Recognition of a DUF6291 domain by a minibinder

A phenylalanine stood at the junction of this site, at the end of a short strand and beside a helix with a hydrophobic face. It belonged to the target, a DUF6291 domain-containing protein from Bacteroidales, which also presented several arginines and lysines to a 94-residue minibinder. All structures and binding outcomes described here were computed, and none was measured.

Target sequence: MNGCPASTAVNSSGILSGRRPTMKRNSFIFYRSFRGAMEGLAPVDYRLFMDAVVMYGLDRIAPDLPPDLSRIFYDYCYPQLEADWVKWERKQARKGGTR

Starting binder: PPLFPGLDLQLVVKSPNVNVYKGNDGFLYLAVEDLEVGGKKLPKKEQKKIVKKLKKLAKEYLKELPPSQRNVIIIVDDDFDDYDDLDFDFDEDQ

Structure prediction before any mutation:
Amino acid sequence: MNGCPASTAVNSSGILSGRRPTMKRNSFIFYRSFRGAMEGLAPVDYRLFMDAVVMYGLDRIAPDLPPDLSRIFYDYCYPQLEADWVKWERKQARKGGTR
Amino acid sequence: PPLFPGLDLQLVVKSPNVNVYKGNDGFLYLAVEDLEVGGKKLPKKEQKKIVKKLKKLAKEYLKELPPSQRNVIIIVDDDFDDYDDLDFDFDEDQ
């Protein structure tokens, strides 16, 4: 049973000692269309939505949003954020080589 | 006008094409705007100058933050020719 090192070694914090390549970015792009998707939201929903976009943009962590906001996020923000994540991963693989 | 009514962003630098805000979440928000002159998008060379300015401003203000808060949200309120120019990491290596 203890032959599964991925389940025992990595889950502690998502942050490995002394390294930052664990799917965390220092920046991401908030596109014009994301702001367009937020039009009409109540002020409290702006904060929830922005926190969700930042959480995914920087940490690639699926946000915990109410259903209405989750639908908007996955329709209007997620495709671009994920595309940028994939592009960023390819860049990191070129820079750092293989593990 | 405020970038987001429900997010408390404090303007700390006002400059052509790039404004720097500090959010109550502790992060930096860099807004890139005014990428058109006379209805025409700025030349790619000028857009690269804006990227250099954005990087300089980000580095300047990130030094004042704890390492856990050294993140930048780049808000683009206009079309940009090559978004790859905006996809940069602020690594700890100088």
């Amino acid at each position: 049973m203890n032959g599964c090192p991925a389940s025992t070694a990595v889950n502690s914090s998502g942050i490995l000692s002394g390294r930052r390549p664990t799917m965390k970015r220092n920046s991401f792009i908030f596109y014009r269309s994301f702001r367009g998707a937020m039009e009409g939201l109540a002020p409290v929903d702006y904060r929830l939505f922005m926190d969700a976009v930042v959480m995914y943009g920087l940490d690639r962590i699926a946000p915990d949003l109410p259903p209405d906001l989750s639908r908007i996020f996955y329709d209007y923000c997620y495709p671009q954020l994920e595309a940028d994540w994939v592009k960023w991963e390819r860049k990191q693989a070129r820079k750092g080589g293989t593990r | 006008p405020p970038l987001f009514p429900g997010l408390d962003l404090q303007l700390v630098v006002k400059s052509p094409n790039v404004n720097v805000y500090k959010g109550n979440d502790g992060f930096l928000y860099l807004a890139v705007e005014d990428l058109e002159v006379g209805g025409k998008k700025l030349p790619k060379k000028e857009q690269k100058k804006i990227v250099k300015k954005l990087k300089k401003l980000a580095k300047e203000y990130l030094k004042e933050l704890p390492p856990s808060q050294r993140n930048v949200i780049i808000i683009v309120d206009d079309d940009f020719d090559d978004y790859d120019d905006l996809d940069f990491d602020f690594d700890e290596d100088q």

That phenylalanine was F30. In the starting model, the binder's fourth strand, from V72 to V76, paired with the target backbone from N26 to R32. The binder's N-terminal loop lay against target F30, Y46 and M50, and its acidic tail formed salt bridges with target R25, K87 and K91. Each mutant was made from the running best, initially this design, and compared with it.

The first mutant, V72S, changed a binder strand residue that made backbone hydrogen bonds with target N26 and F28. It ranked lower. Serine kept the bond to N26 but lost the one to F28, and binder I75 came away from target F30. Valine favors an extended backbone more than serine does, so the substitution probably loosened the strand pairing.

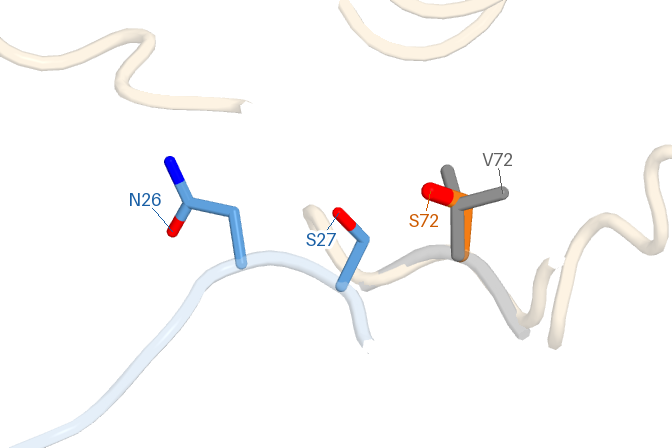
V72S near target N26 and S27, with the old side chain in gray, the new one in orange and target residues in blue. The close-ups each come from a single predicted structure, whose polar contacts are dashed; only those that persist from model to model count as bonds in the text.

Y83F removed the hydroxyl from a binder tail residue that rested on target I29 and Y31. Computed binding went down. The phenylalanine touched I29 but no longer Y31, and binder D77 switched its salt bridge from target R35 to R32. The hydroxyl may have helped position the ring across both neighbors, although no hydrogen bond from it was evident.

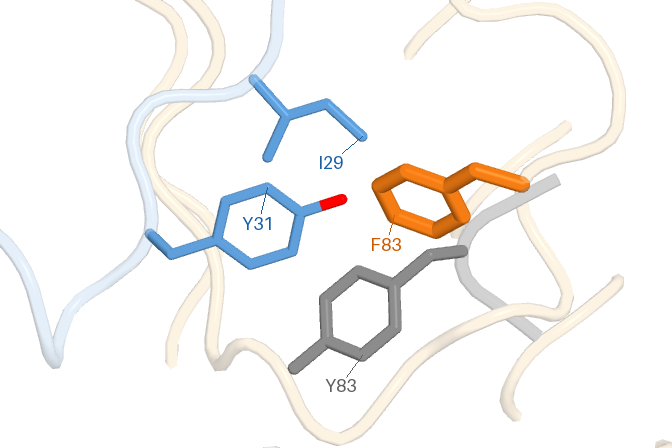
Y83F beside target I29 and Y31.

L3Y/D91L altered both ends of the binder, where L3 grazed target R35 and D91 grazed target N26. The pair ranked lower. Y3 only brushed target Y46, while L91 settled against N26. Binder F4 lost its contact with R35, and L7 its contact with target M50. A disturbed N-terminal loop could explain the decline, but neither substitution was tested alone.

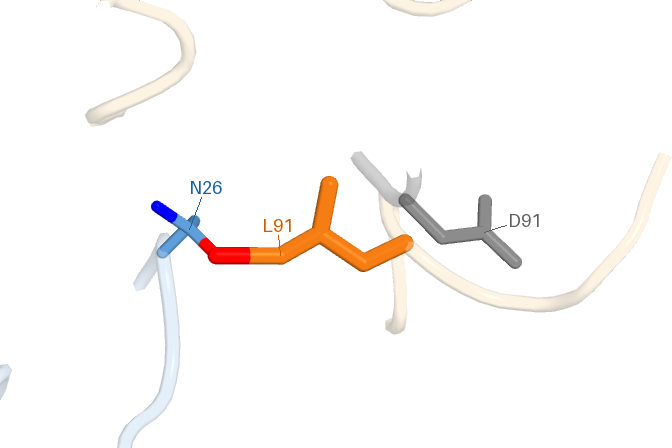
D91L next to target N26.

F4Y added a hydroxyl to the binder ring that nestled among target F30, R35, Y46 and M50. This lowered computed binding. Tyrosine retained Y46 and M50 but gave up F30 and R35, and binder L3 moved onto F30. Burying a hydroxyl without a partner is costly, and this largely nonpolar pocket seemed unable to seat a polar tip.

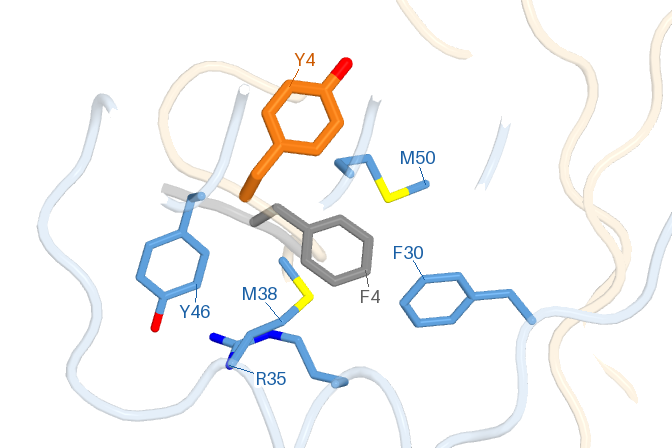
F4Y among target F30, R35, M38, Y46 and M50.

D77E lengthened a binder acid that formed a salt bridge with target R35 and a backbone hydrogen bond to target R32. The ranking was essentially unchanged, and the substitution was not kept. Glutamate preserved the salt bridge without the backbone bond, suggesting that either acid could reach the flexible arginine.

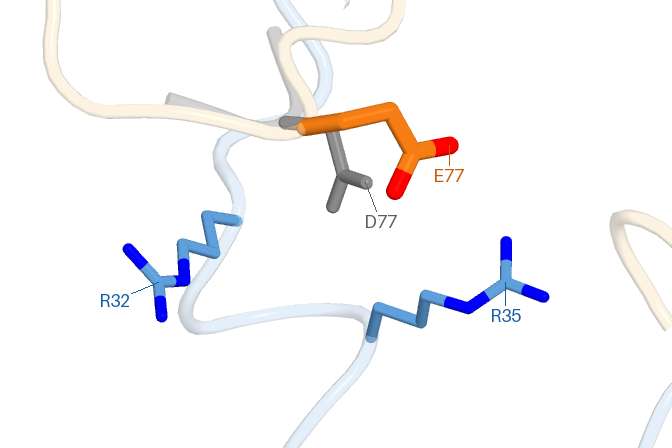
D77E with target R32 and R35.

G6Y placed an aromatic ring in the binder's N-terminal loop, where glycine had made only glancing contact with target P43 and R47. Computed binding went up, and the mutant became the running best. The tyrosine lay against target P43 and Y46, and binder D25 no longer sat near the like-charged target D51. That repulsion had also vanished in lower-ranking mutants, so the likelier cause was the ring covering nonpolar surface that glycine had left open.

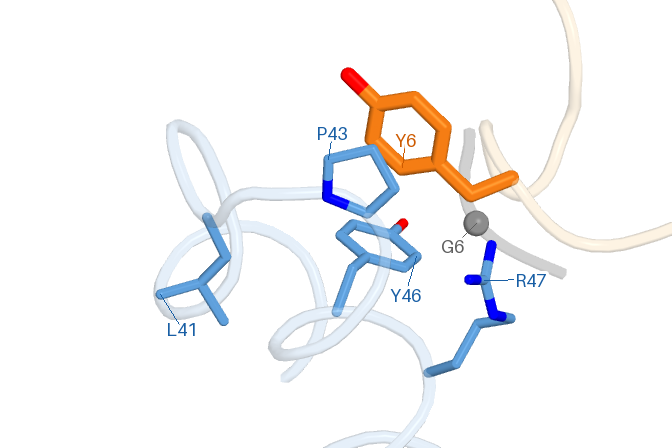
G6Y near target L41, P43, Y46 and R47.

D79N/Y83F neutralized binder D79, which had no consistent target partner, and again removed the hydroxyl from the ring lying on target I29 and Y31. It ranked below the running best. N79 found no partner either, and F83 held Y31 but lost I29. In both mutants containing it, phenylalanine thus reached only one of the residues that tyrosine spanned. Y83F could account for the decline, leaving the effect of D79N unknown.

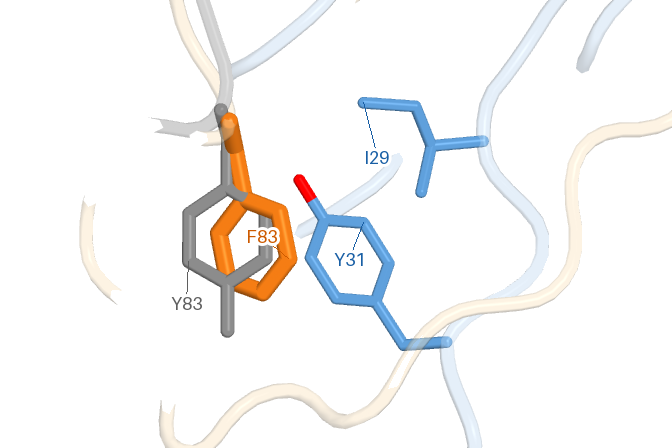
Y83F with target I29 and Y31.

L3Y/Y6L exchanged the side chains at two binder loop positions. In the running best, L3 made a backbone hydrogen bond to target R35, and Y6 covered target P43 and Y46. Computed binding fell. Y3 lost the hydrogen bond and merely skimmed R35 and Y46, whereas L6 still touched P43 and Y46. Leucine may have covered that patch less well than a flat ring, but L3Y had already appeared in a lower-ranking pair, and the two effects could not be separated.

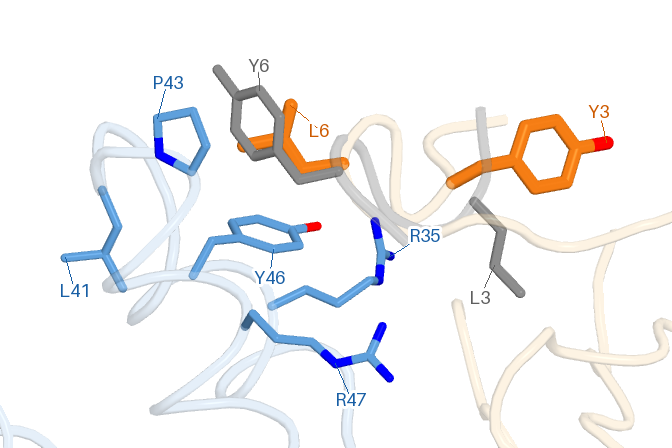
Y6L and L3Y near target R35, L41, P43, Y46 and R47.

F90H/E92T changed the binder's tail, where F90 leaned on target N26 and S27 and E92 had no regular contact. This mutant ranked lower. Neither new residue engaged the target consistently, although binder F88 now rested on S27. The more polar histidine plausibly had less reason to leave water for that surface, though the charge removed at position 92 may also have mattered.

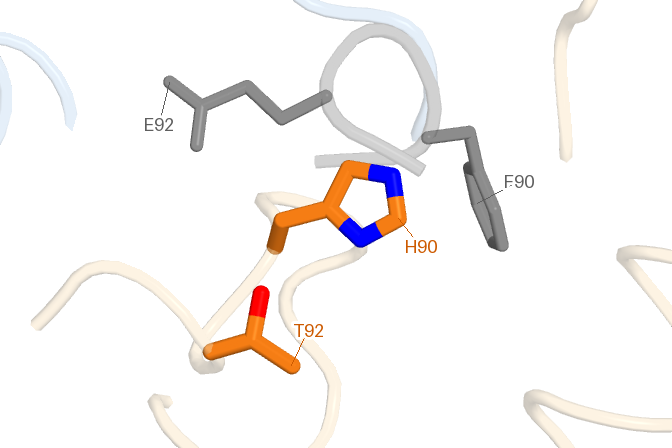
F90H and E92T, with the old binder laid onto the new pose and no target residue close enough to be drawn.

V32L enlarged a residue in the binder's third strand that had no lasting contact with the target. Computed binding stayed about level, and the running best was retained. Leucine also stayed clear of the target. Binder D78 gained contact with target Y31 and hydrogen bonds to target S33, but these brought no evident benefit.

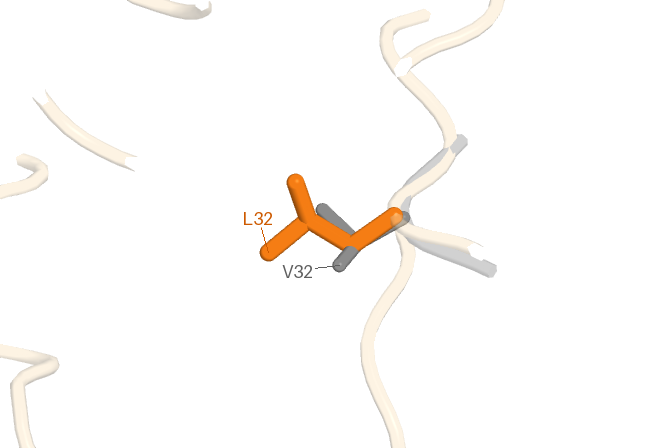
V32L, with no target residue close enough to be drawn.

I73V/E92D shortened two binder side chains by one carbon each. I73, on the pairing strand, pressed against target F28 and V54, while E92 had no settled partner. The mutant ranked higher and became the running best, carrying G6Y with it. V73 kept the same neighbors, D92 remained unengaged, and binder L7 gained contact with target Y46. Valine might have fitted more comfortably while preserving the strand's shape, but the contacts explained little, and the credit belonged to the pair.

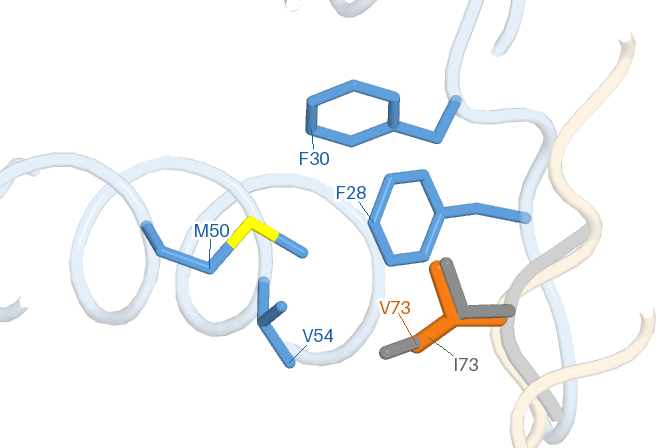
I73V with target F28, F30, M50 and V54.

V76A trimmed the binder strand residue whose backbone was hydrogen-bonded to target F30 and R32. Computed binding dropped. Alanine kept those bonds, but binder I75 shifted from F30 to R32, D77 lost its backbone bond to R32, and L7 left target Y46. As at position 72, a β-branched side chain probably helped hold the strand in the shape that placed its neighbors well.

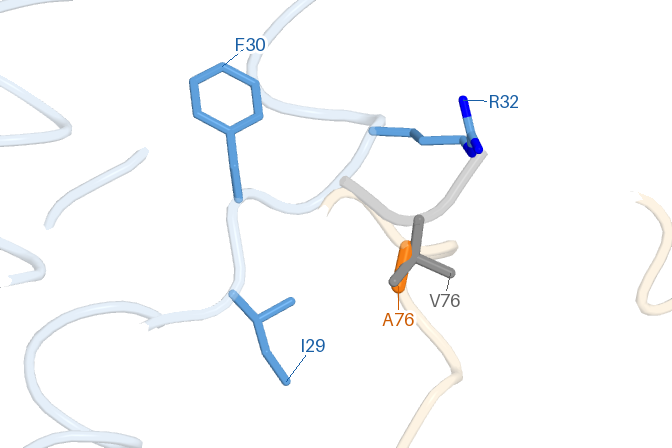
V76A alongside target I29, F30 and R32.

D87K reversed the charge of a binder tail residue that formed salt bridges with target R25 and K91. It ranked far lower. Both bridges disappeared, and the lysine lay against target I29 and D84, pairing with that aspartate but also approaching the target's own K87. Binder D89 lost its bridge to target K95 as well. The new ion pair evidently could not offset placing a positive charge in so basic a neighborhood.

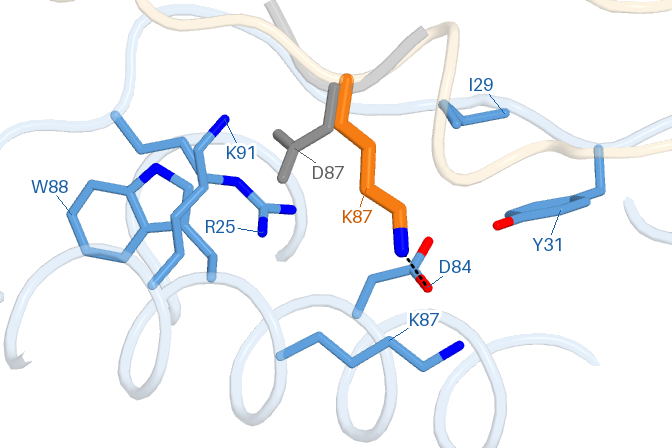
D87K among target R25, I29, Y31, D84, K87, W88 and K91.

D77E/D84Q changed two binder acids, D77, which engaged target R32 and R35, and D84, which formed a salt bridge with target K87. Computed binding went down sharply. E77 paired with R32 in place of R35, and Q84 scarcely reached K87. Binder D78 and D87 also lost their bridges to target R32 and R25, respectively. Because D77E alone had been neutral in the starting design, suspicion fell on the charge lost at position 84, although a joint effect remained possible.

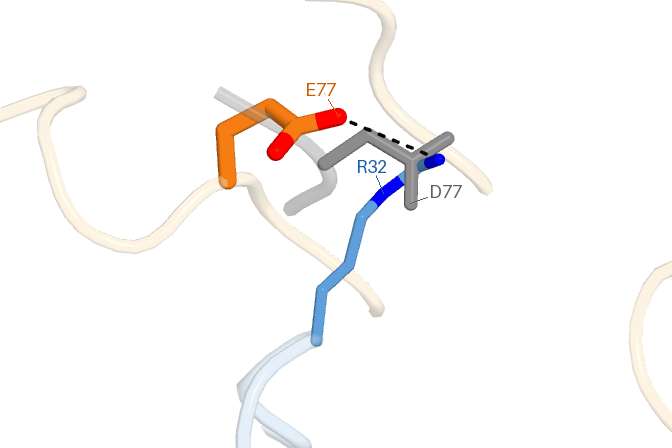
D77E near target R32, with the old binder laid onto the new pose.

L3P put a proline in the binder's N-terminal loop, where leucine now had only a faint contact with target R35. The mutant ranked far below the running best. P3 made a backbone hydrogen bond to R35, but binder D77 exchanged its salt bridge with R35 for one with target R32 and lost its backbone bond, while I75 left target F30. A third consecutive proline may have stiffened the terminus and drawn R35 away from its acidic partner.

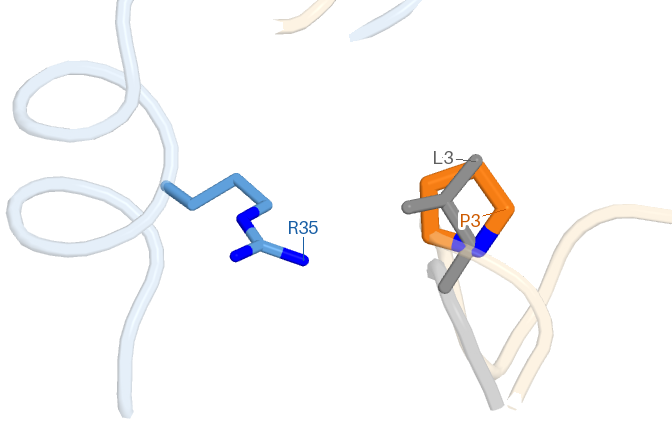
L3P beside target R35.

F4R/Y6F altered both aromatic residues of that loop. Binder F4 occupied the pocket of target F30, R35, Y46 and M50, and Y6 lay on target P43 and Y46 with a backbone hydrogen bond to R47. A large fall in computed binding followed. R4 touched only Y46, while F6 kept P43 and Y46 but lacked the hydrogen bond. A pocket that disfavored tyrosine would be expected to suit a charge even less, especially beside R35, so F4R was the likelier cause, though it was not isolated.

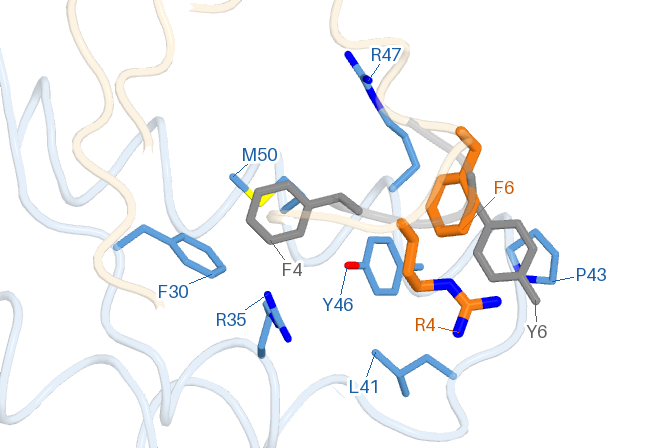
Y6F and F4R near target F30, R35, L41, P43, Y46, R47 and M50.

V32L/V76A combined substitutions at binder V32, which stood clear of the target, and V76, which paired with the backbone of target F30 and R32. It ranked lower. A76 kept its pairing, and binder L32 and E33 gained a backbone hydrogen bond and a salt bridge, respectively, with R32. Yet binder I75 again left F30, and D77 again lost its backbone bond. The pattern resembled V76A alone, suggesting that the leucine did not repair the strand.

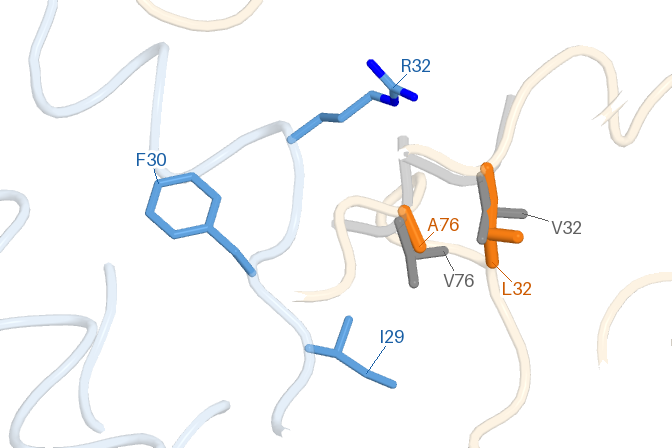
V76A and V32L with target I29, F30 and R32, the old binder laid onto the new pose.

L3P/L11F replaced binder L3, at the fringe of target R35, and L11, a first-strand residue with no consistent target contact. Computed binding was much reduced. F11 stayed out of the interface, while P3 again hydrogen-bonded through its backbone to R35 and binder D77 again turned from R35 to target R32. The proline had caused a similar decline alone and was probably sufficient here.

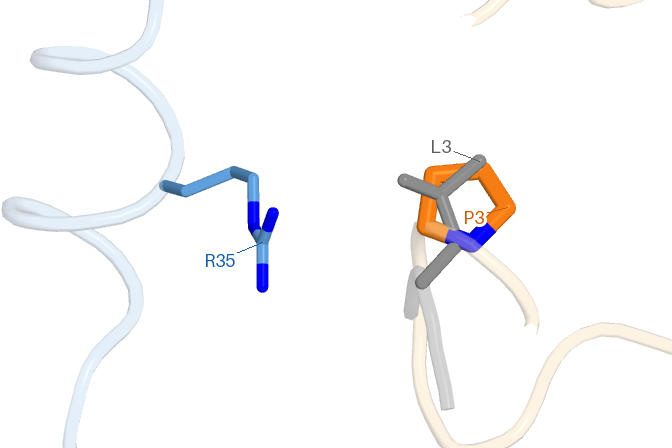
L3P next to target R35.

The best design overall was G6Y/I73V/E92D. It ranked far higher than the starting binder, and its interface was predicted with confidence.

Final binder: PPLFPYLDLQLVVKSPNVNVYKGNDGFLYLAVEDLEVGGKKLPKKEQKKIVKKLKKLAKEYLKELPPSQRNVVIIVDDDFDDYDDLDFDFDDDQ

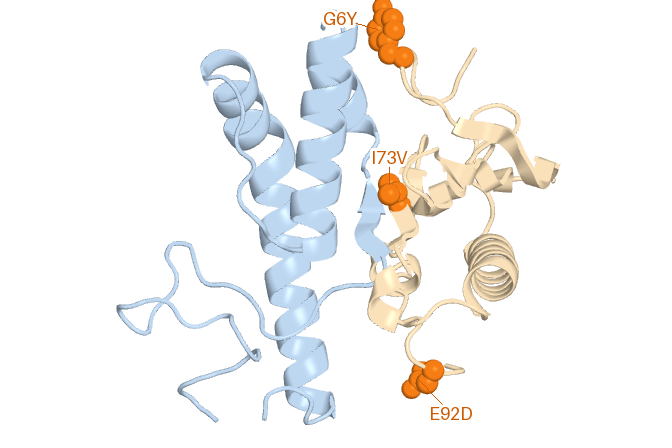
The final complex, with the target in pale blue, the binder in pale orange and the side chains that differ from the start as orange spheres.

The predictions favored a binder that paired with the target's strand and covered the nonpolar surface beside it. On the binder's strand, valine was preferred to serine at position 72 and to alanine at 76, with I75 resting on target F30. Valine at 73, against target F28 and V54, was favored in company with D92. In the N-terminal loop, the preferred residues were phenylalanine at 4, in the pocket of target F30, R35, Y46 and M50, and tyrosine at 6, over target P43 and Y46.

Toward the tail, the predictions favored tyrosine at binder position 83, spanning target I29 and Y31, and probably phenylalanine at 90, against target N26 and S27. They also favored acids facing the target's basic residues: either aspartate or glutamate at 77 for R35, aspartate at 87 for R25 and K91, and probably aspartate at 84 for K87. The changes to avoid were proline at binder position 3, polar or charged groups at 4, loss of β-branching at 72 or 76, and a positive charge at 87.